# A nanobody on an ABM domain: reading the interface side chain by side chain

## The two chains and the site

Target, an ABM domain-containing protein from Acetobacter: MSKIEVVAIVKVKPGKEAEAAAAMKACVEPSRAESTNHGYTPHRDLDNPDTLIFIERWDSREALQAHMETPHFRKMAAILEPLLAAPLSVHILQPL

Binder, the starting nanobody: EVQLVESGGGLVQAGGSLRLSCVASGIPFNSLTMAWYRQPPGNERDWVATILFSNTFYADSVKGRFTVSRDNAKNTLYLQMNSLEPEDTATYYCWDNHYDIWGQGTLVTVSS

Backbone model:
Amino acid sequence: MSKIEVVAIVKVKPGKEAEAAAAMKACVEPSRAESTNHGYTPHRDLDNPDTLIFIERWDSREALQAHMETPHFRKMAAILEPLLAAPLSVHILQPL
Amino acid sequence: EVQLVESGGGLVQAGGSLRLSCVASGIPFNSLTMAWYRQPPGNERDWVATILFSNTFYADSVKGRFTVSRDNAKNTLYLQMNSLEPEDTATYYCWDNHYDIWGQGTLVTVSS
């Protein structure tokens, strides 16, 4: 079973990037503690200050789905929701 | 062929309710993310609501009034719109993230 890589793009309202980043950072340790996780790191887009990006690695699509049902993900999602300028964009990837 | 078809639009008085449907065909309806957008007359298309697995997200202007949901057995995405305001008048579009496709839209007109 091939592991998957995930890019999650979080575009926020102007001036909300610090608040969004704090919520995303708070989700890191609990997400990395999930047995199916092999990488979970928030990033800032250096050219677009309102764009934040998770780069993640999971065992499977099903593992990603289970992650998005955890209390720590749901807590982060609730904080991010009023900060979003656009829908969350999630890309599930395999190497070419 | 993958298609999304919206329905349920119409004329409604302010304060009223409508339920929009988006039926998907040619898609395995286990898609991660689907969304509703709307385009008010003469304006750009605005995001309304997103469903990502079991998580829902709403634009500020509709939060508390609109509910997005889906029924995987029927391959259908829904938008329940309550407490409608004239500012909600728009063509409503369904969008699927995986295929990056749009429906044809369904018109909602809210009269005062």

The target sequence may be one domain of a longer protein. Residues are numbered sequentially along each chain as shown, so the nanobody numbers do not follow an antibody scheme. Every structure and every outcome here is computed, not measured, and whether any of these designs really binds is unknown.

Let's look at the site first. The nanobody sits on a largely nonpolar surface of the target. Helical residues Gln65, Met68, Phe73, Ala77 and Glu81 form one side of it. Leu84, Ala86, Pro87 and Leu88 lie in a loop, which leads into a strand containing Val90 and Ile92.

In the starting model, the binder's Leu32 in CDR1 packs against target Ile92. In CDR2, the binder's Leu52 and Phe53 cover Met68, Phe57 reaches Ala77, Glu81, Leu84 and Leu88, and Thr50 meets Pro87. Framework residues Tyr37 and Trp47 also rest on Pro87. Around this greasy center are polar contacts: the binder's Asp60 pairs with target Lys13, its Lys63 pairs with Glu81, and its Asn55 hydrogen-bonds to the backbone of Met68.

We go round by round. Each round is compared with the template, meaning the best design so far. As each substitution is named, try to guess its outcome.

## CDR1 and CDR3 along the strand

Round 1 is T33V, in CDR1. It is a better predicted binder than the starting design, and becomes the template. Thr33 makes only slight contact with target Leu88, while Val33 packs against Val90. Leu52 gives up its own contact with Val90 in the same model. A plausible reason for the gain is that valine, having no hydroxyl, suits a nonpolar neighbor better than threonine does.

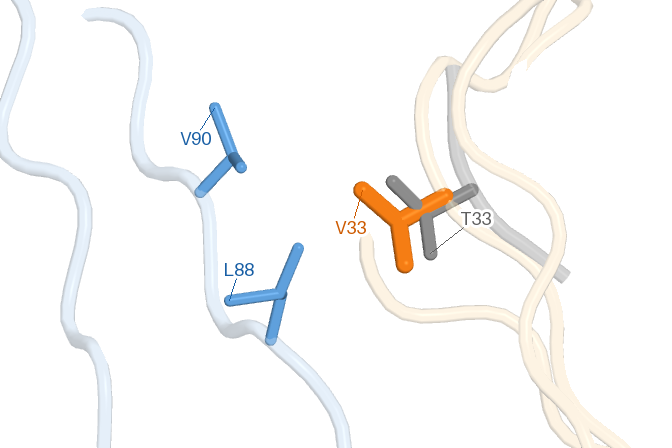
T33V in close-up, with the old side chain in gray, the new one in orange, and target residues Leu88 and Val90 in blue. Each close-up shows one of several predicted models, with close polar atoms joined by dashes; the description keeps to bonds found in a majority of the models.

Round 2 is N97E, in CDR3. It outperforms the template in silico and takes its place. In the template's model, Asn97 only grazes Ser89 and Val90. Glu97 hydrogen-bonds to Ser89 and packs against it. Elsewhere, Leu52 regains Val90 and Phe53 reaches Leu64, while Trp47 lets go of Leu84. Glutamate is longer than asparagine, which may be what lets it engage Ser89 more fully.

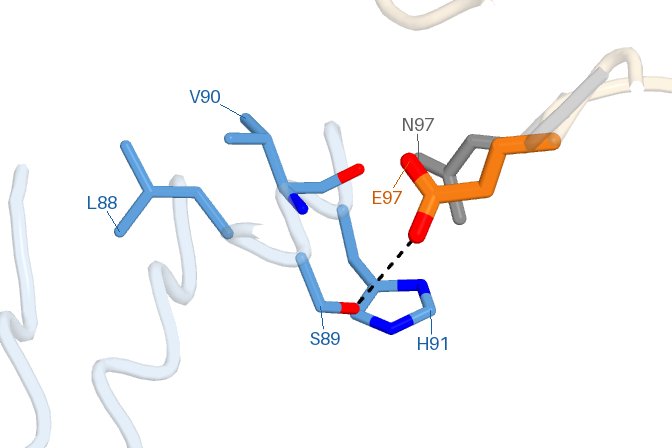
N97E in close-up, with target residues Leu88, Ser89, Val90 and His91.

## CDR2 between the helix and the proline loop

Round 3 is S54R, in CDR2. Predicted binding is improved, and Arg54 is carried forward. Ser54 hydrogen-bonds to target Arg74. Arg54 gives that up and forms a salt bridge with Glu69 instead. The neighbors shift too: Leu32 now touches Met68 rather than Val90, Trp47 picks up Leu84 and Ala86, and Phe53 loses Leu64. The likely benefit is the pairing of opposite charges, which serine cannot offer.

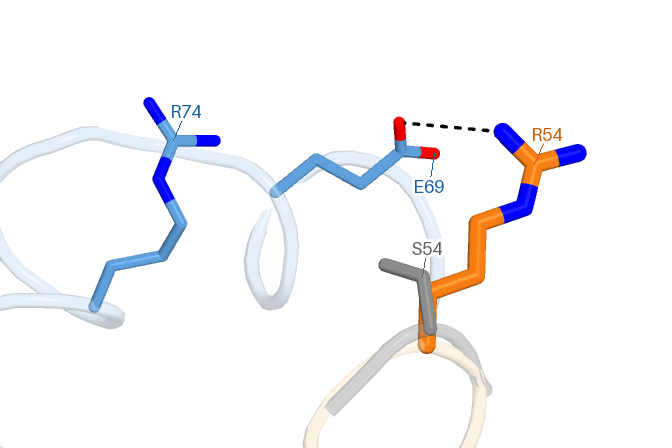
S54R in close-up, with target residues Glu69 and Arg74.

Round 4 is T50V, at the start of CDR2. The modelled interaction gets stronger, so Val50 joins the template. The contact list hardly moves: threonine packs against Pro87, and so does valine. What changes is the character of the side chain. Losing a hydroxyl beside a nonpolar proline is a reasonable explanation, though the contacts alone do not prove it.

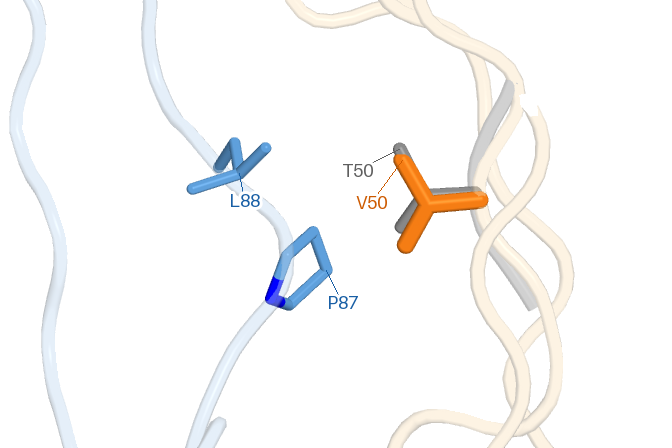
T50V in close-up, with target residues Pro87 and Leu88.

## CDR1 and CDR2 across the helix

Round 5 changes three residues at once: L32F, L52D and F57L. The set is a far poorer predicted binder, and the template stays. In the template, Leu32 packs on Met68 and Ile92, Leu52 on Met68, and Phe57 on Ala77, Glu81, Leu84 and Leu88. With all three changed, the model no longer places the binder dependably, so there are no new contacts to interpret. A charged aspartate facing Met68 is an obvious suspect, but this round cannot separate it from its two companions.

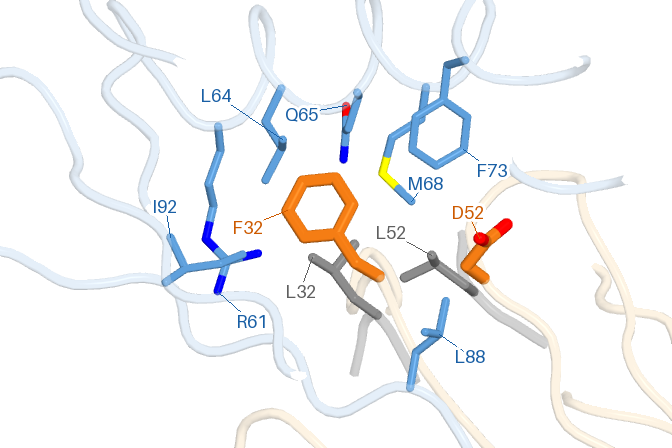
L32F and L52D in close-up, with target residues Arg61, Leu64, Gln65, Met68, Phe73, Leu88 and Ile92.

Round 6 is L32I, in CDR1. It underperforms the template in silico, and Leu32 is kept. Leucine packs on Met68 and Ile92. Isoleucine keeps Ile92 and adds Arg61 and Val90, but loses Met68, and nearby Phe53 loses its contact with Glu69. The two side chains are equally greasy and differ only in shape, so the fit against Met68 may be what suffers.

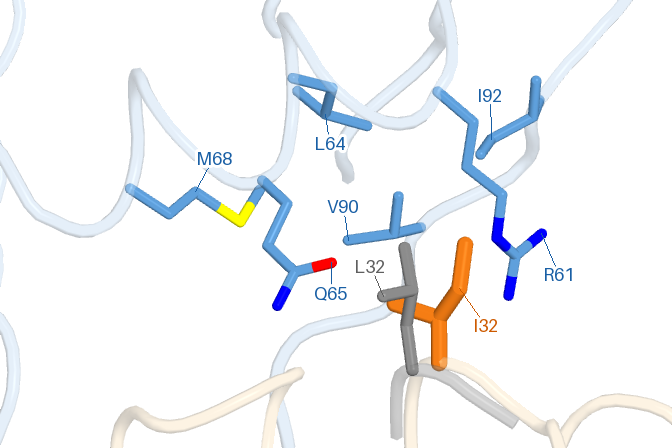
L32I in close-up, with target residues Arg61, Leu64, Gln65, Met68, Val90 and Ile92.

Round 7 is N55L, in CDR2. On its own, in this template, it is predicted to be deleterious, so Asn55 stays. The asparagine side chain hydrogen-bonds to the backbone of Met68 and packs on Phe73. Leucine keeps the Phe73 contact but cannot make the hydrogen bond, and that loss is a likely cause. Leu32 also trades Ile92 for Val90.

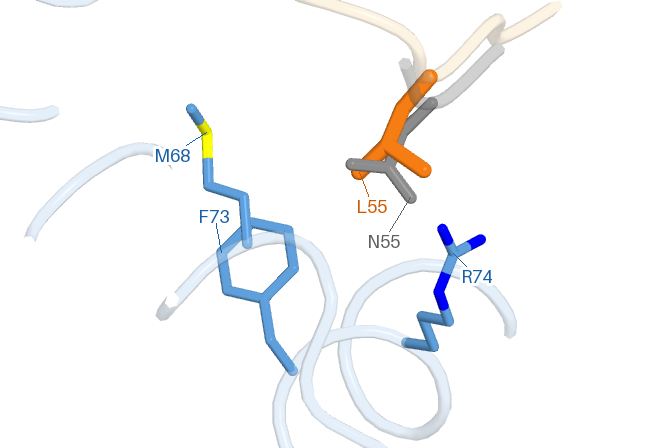
N55L in close-up, with target residues Met68, Phe73 and Arg74.

Round 8 is L52W, in the middle of CDR2. Predicted binding is sharply reduced, and the template is unchanged. Leu52 packs on Met68. With tryptophan there, the model finds no placement it can trust, so we cannot say what Trp52 would touch. The size of the side chain is a fair guess at the problem, since tryptophan is much larger than leucine.

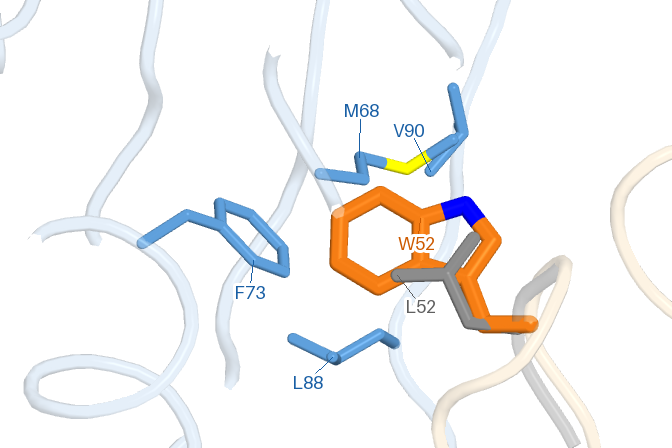
L52W in close-up, with target residues Met68, Phe73, Leu88 and Val90.

Round 9 is N55W, which returns to the Asn55 position. The modelled interaction gets much weaker, and Asn55 remains. Its hydrogen bond to the Met68 backbone and its packing on Phe73 have no reliable replacement, because the binder's position is again uncertain. Leucine at this position costs less than tryptophan, which hints that bulk adds to the trouble.

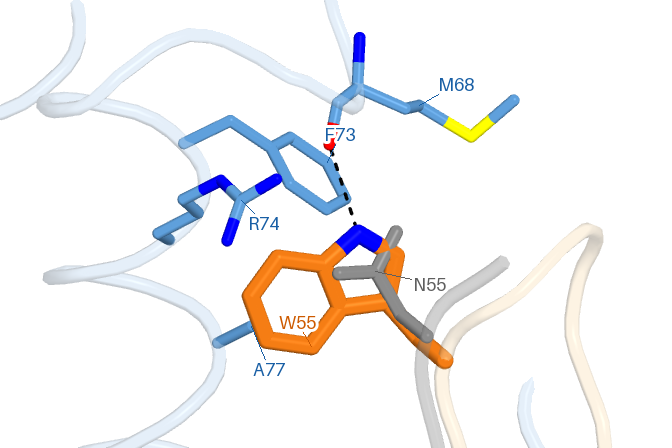
N55W in close-up, with target residues Met68, Phe73, Arg74 and Ala77.

Round 10 combines N55M, Y58R and E97Q. Together they make a far poorer predicted binder, and none is carried forward. Yet many contacts look healthy. Met55 packs on Phe73 and Arg74, though the hydrogen bond to Met68 is gone. Residue 58 keeps its backbone hydrogen bond to Glu81, and the new arginine adds a salt bridge to that same residue. Gln97 keeps everything Glu97 has: Ser89, and the backbone of Val90. Leu52 even gains Val90. These contacts do not explain so large a drop, and the round cannot tell us which substitution is responsible.

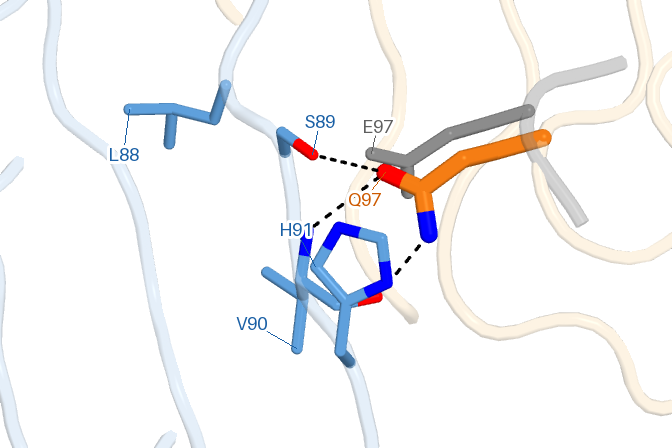
E97Q in close-up, with target residues Leu88, Ser89, Val90 and His91.

Round 11 is another triple: L52I, N55L and F57L. This set is predicted to be beneficial, and all three substitutions enter the template. Ile52 packs on Met68, Leu88 and Val90, where Leu52 had only Met68. Leu55 loses the asparagine's hydrogen bond but packs on both Met68 and Phe73. Leu57 is smaller than phenylalanine and keeps Glu81 and Leu88 while releasing Ala77 and Leu84.

There are changes nearby as well. The backbone of Asn30 hydrogen-bonds to Arg61, Leu32 swaps Met68 for Val90, and Phe53 swaps Glu69 for Arg61. N55L alone is unfavorable in round 7, so its value seems to depend on its surroundings. Beyond that, the credit belongs to the set.

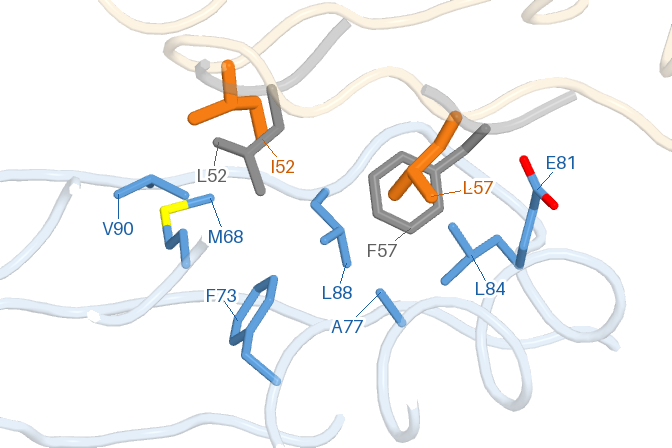
F57L and L52I in close-up, with target residues Met68, Phe73, Ala77, Glu81, Leu84, Leu88 and Val90.

## Pro87 and the strand, revisited

Round 12 is V50T, which puts back the starting residue at this position. It is far worse in silico than the template, so Val50 stays. Valine packs on Pro87; with threonine, the model gives no dependable arrangement. The direction agrees with round 4, where a nonpolar side chain is preferred here. Why the penalty is so large in this newer template is not something the contacts reveal.

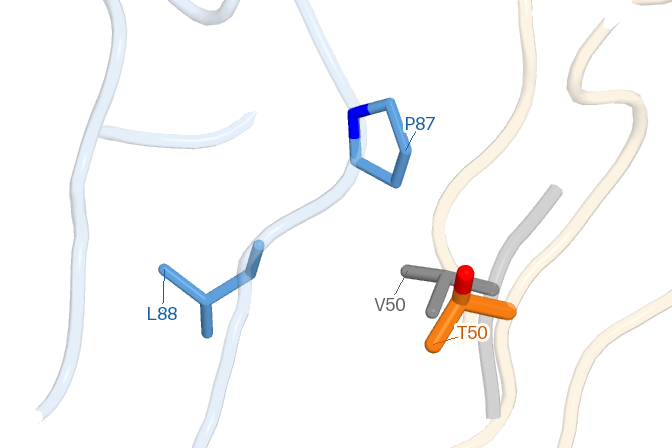
V50T in close-up, with target residues Pro87 and Leu88.

Round 13 is E97L, in CDR3. Predicted binding falls steeply, and Glu97 is retained. In the template, Glu97 hydrogen-bonds to Ser89 and to the backbone of Val90, and packs on Ser89 and His91. No trustworthy pose emerges with leucine. The simplest inference is that leucine, with no polar group on its side chain, cannot replace those hydrogen bonds.

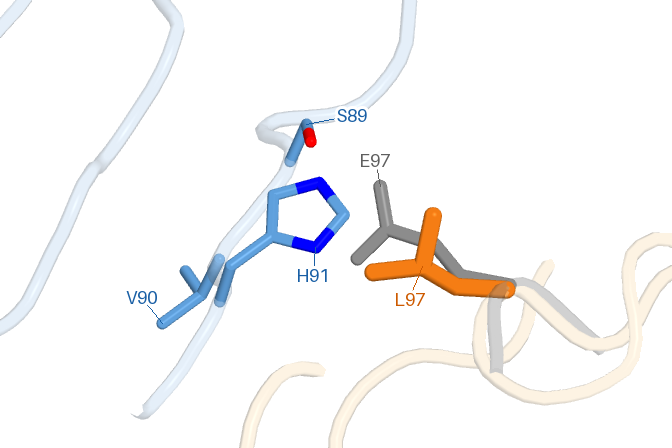
E97L in close-up, the variant laid onto the earlier design's pose, with target residues Ser89, Val90 and His91.

## CDR2 from Arg61 to Glu81

Round 14 is F53Y. It is predicted to be neutral, and the template keeps Phe53. Phenylalanine packs on Arg61, Leu64, Gln65 and Met68. Tyrosine holds on to the last three, and its side chain hydrogen-bonds to the backbone of Arg61. Meanwhile, the backbone hydrogen bond from Asn30 to Arg61 disappears. One polar contact gained and another lost may roughly cancel, while the aromatic ring is kept throughout.

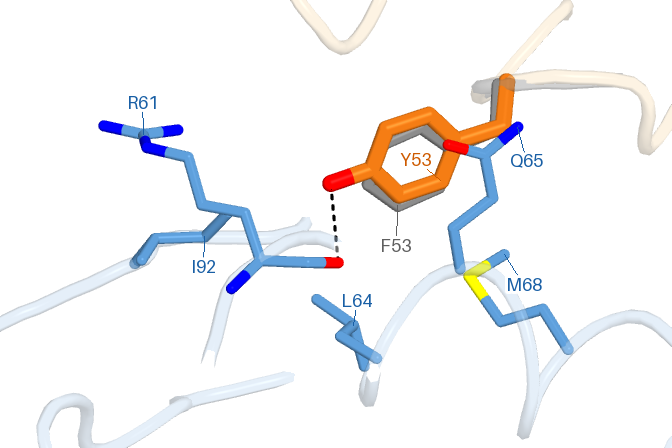
F53Y in close-up, with target residues Arg61, Leu64, Gln65, Met68 and Ile92.

Round 15 is L57W. The modelled interaction weakens greatly, and Leu57 stays. This is a useful surprise, because tryptophan touches more of the target: Ala77, Leu80, Glu81, Leu84 and Leu88, against only Glu81 and Leu88 for leucine. Two contacts vanish elsewhere, Asn30 with Arg61 and Glu97 with His91. Tryptophan's bulk may disturb the wider fit, but the contacts do not settle it. More contact is not automatically better.

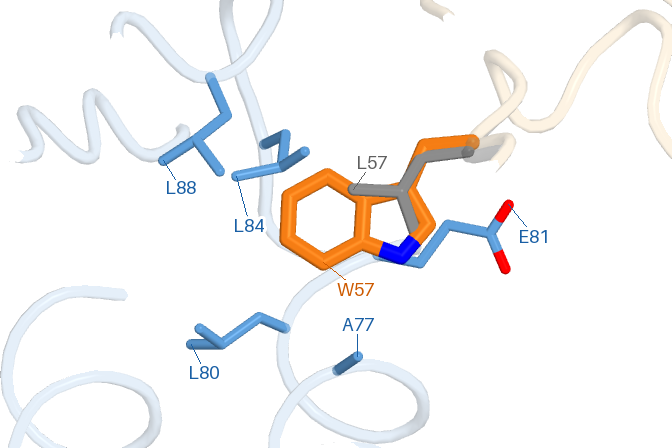
L57W in close-up, with target residues Ala77, Leu80, Glu81, Leu84 and Leu88.

Round 16 is L57R, at the same position. It is predicted to be strongly deleterious, and the template holds. Glu81 is close by, so a salt bridge is easy to imagine, but the model offers no reliable pose to support one. A likely difficulty is placing a charged side chain where leucine packs against Leu88.

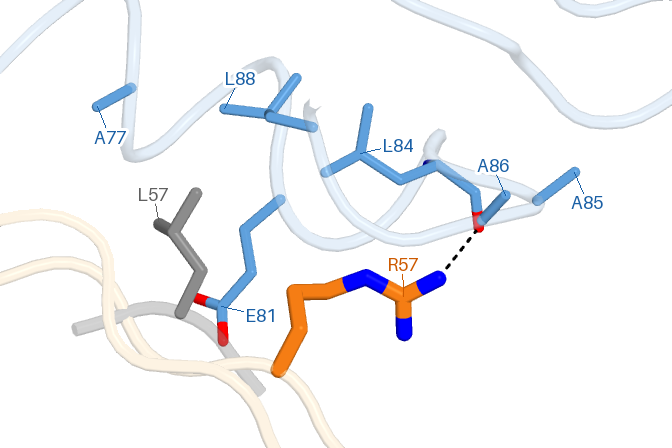
L57R in close-up, with target residues Ala77, Glu81, Leu84, Ala85, Ala86 and Leu88.

## Pro87 and Val90 under CDR2 and CDR1

Round 17 is V50Y. It is a much poorer predicted binder, and Val50 is kept. The compact valine packs on Pro87, whereas tyrosine leaves the binder without a confident placement. Tyrosine is both much larger than valine and more polar, and either property could be to blame.

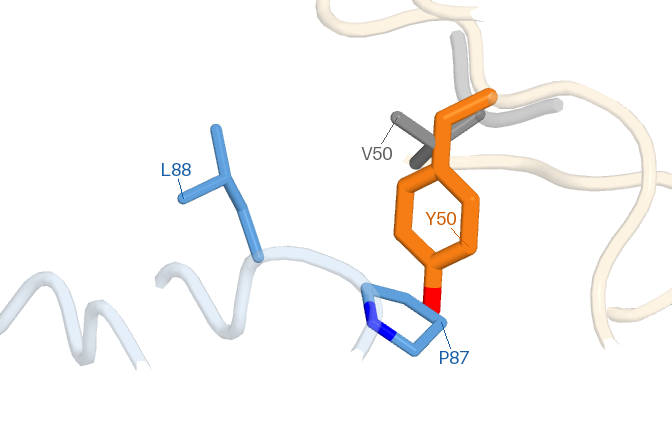
V50Y in close-up, with target residues Pro87 and Leu88.

Round 18 is V33H, in CDR1. It underperforms in silico, and Val33 remains. Histidine hydrogen-bonds to the backbone of Leu88 and packs on Ser89, but the valine's contact with Val90 is gone. Leu32 also loses Val90, and the Asn30 bond to Arg61 breaks. Glu97 now hydrogen-bonds to His91 instead of packing on it. The new polar contacts apparently do not repay the loss of nonpolar packing on Val90.

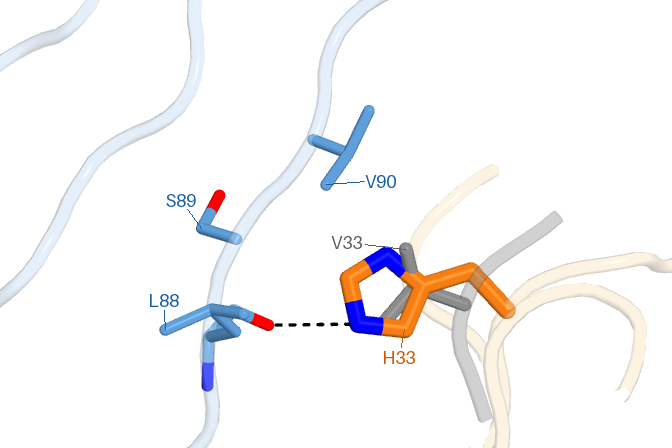
V33H in close-up, with target residues Leu88, Ser89 and Val90.

## The overall best design

The best design is the template set in round 11. It carries T33V, T50V, L52I, S54R, N55L, F57L and N97E, and is a far better predicted binder than the starting nanobody, with a confidently modelled interface.

Best design: EVQLVESGGGLVQAGGSLRLSCVASGIPFNSLVMAWYRQPPGNERDWVAVIIFRLTLYADSVKGRFTVSRDNAKNTLYLQMNSLEPEDTATYYCWDEHYDIWGQGTLVTVSS

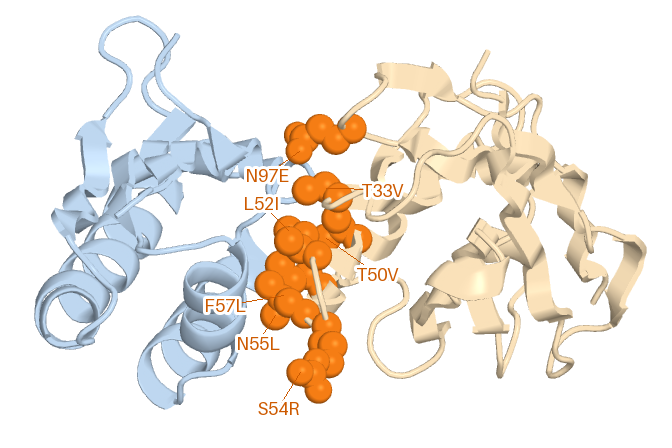
The whole complex, with the target in pale blue, the binder in pale orange, and the side chains that differ from the start shown as orange spheres.

## What this target wants from a binder

The predictions favor a compact, nonpolar center with well-placed polar contacts around it. Position 50, against Pro87, carries the clearest lesson: valine is preferred over threonine in two different templates, and tyrosine does badly. Position 33, beside Val90, also favors valine, over both threonine and histidine.

Over Met68, Leu88 and Val90, position 52 seems to want a medium-sized nonpolar side chain. Tryptophan fails there, and isoleucine succeeds as part of a set. At position 32, leucine is favored over isoleucine, at least in the template where they are compared. Position 53 accepts phenylalanine or tyrosine equally well, so an aromatic ring over Leu64, Gln65 and Met68 is a sound choice.

Position 55 depends on its surroundings. Asparagine beats leucine in one template, yet leucine belongs to the winning triple, and tryptophan is best avoided. At position 57, leucine works alongside Ile52 and Leu55, while tryptophan and arginine are both strongly disfavored.

At the polar contacts, the predictions favor arginine at position 54, facing Glu69, and glutamate at position 97, facing Ser89 and the backbone of Val90. Leucine at 97 is a poor choice; glutamine there is tested only in company, so its own effect stays open. The pairs Asp60 with Lys13 and Lys63 with Glu81 persist from the first model to the best one. They are never tested, but keeping them is the cautious course.

Above all, avoid judging a substitution by how much it touches. Trp57 gains contacts and still fares far worse, so the fit of the whole interface matters more than the reach of one side chain.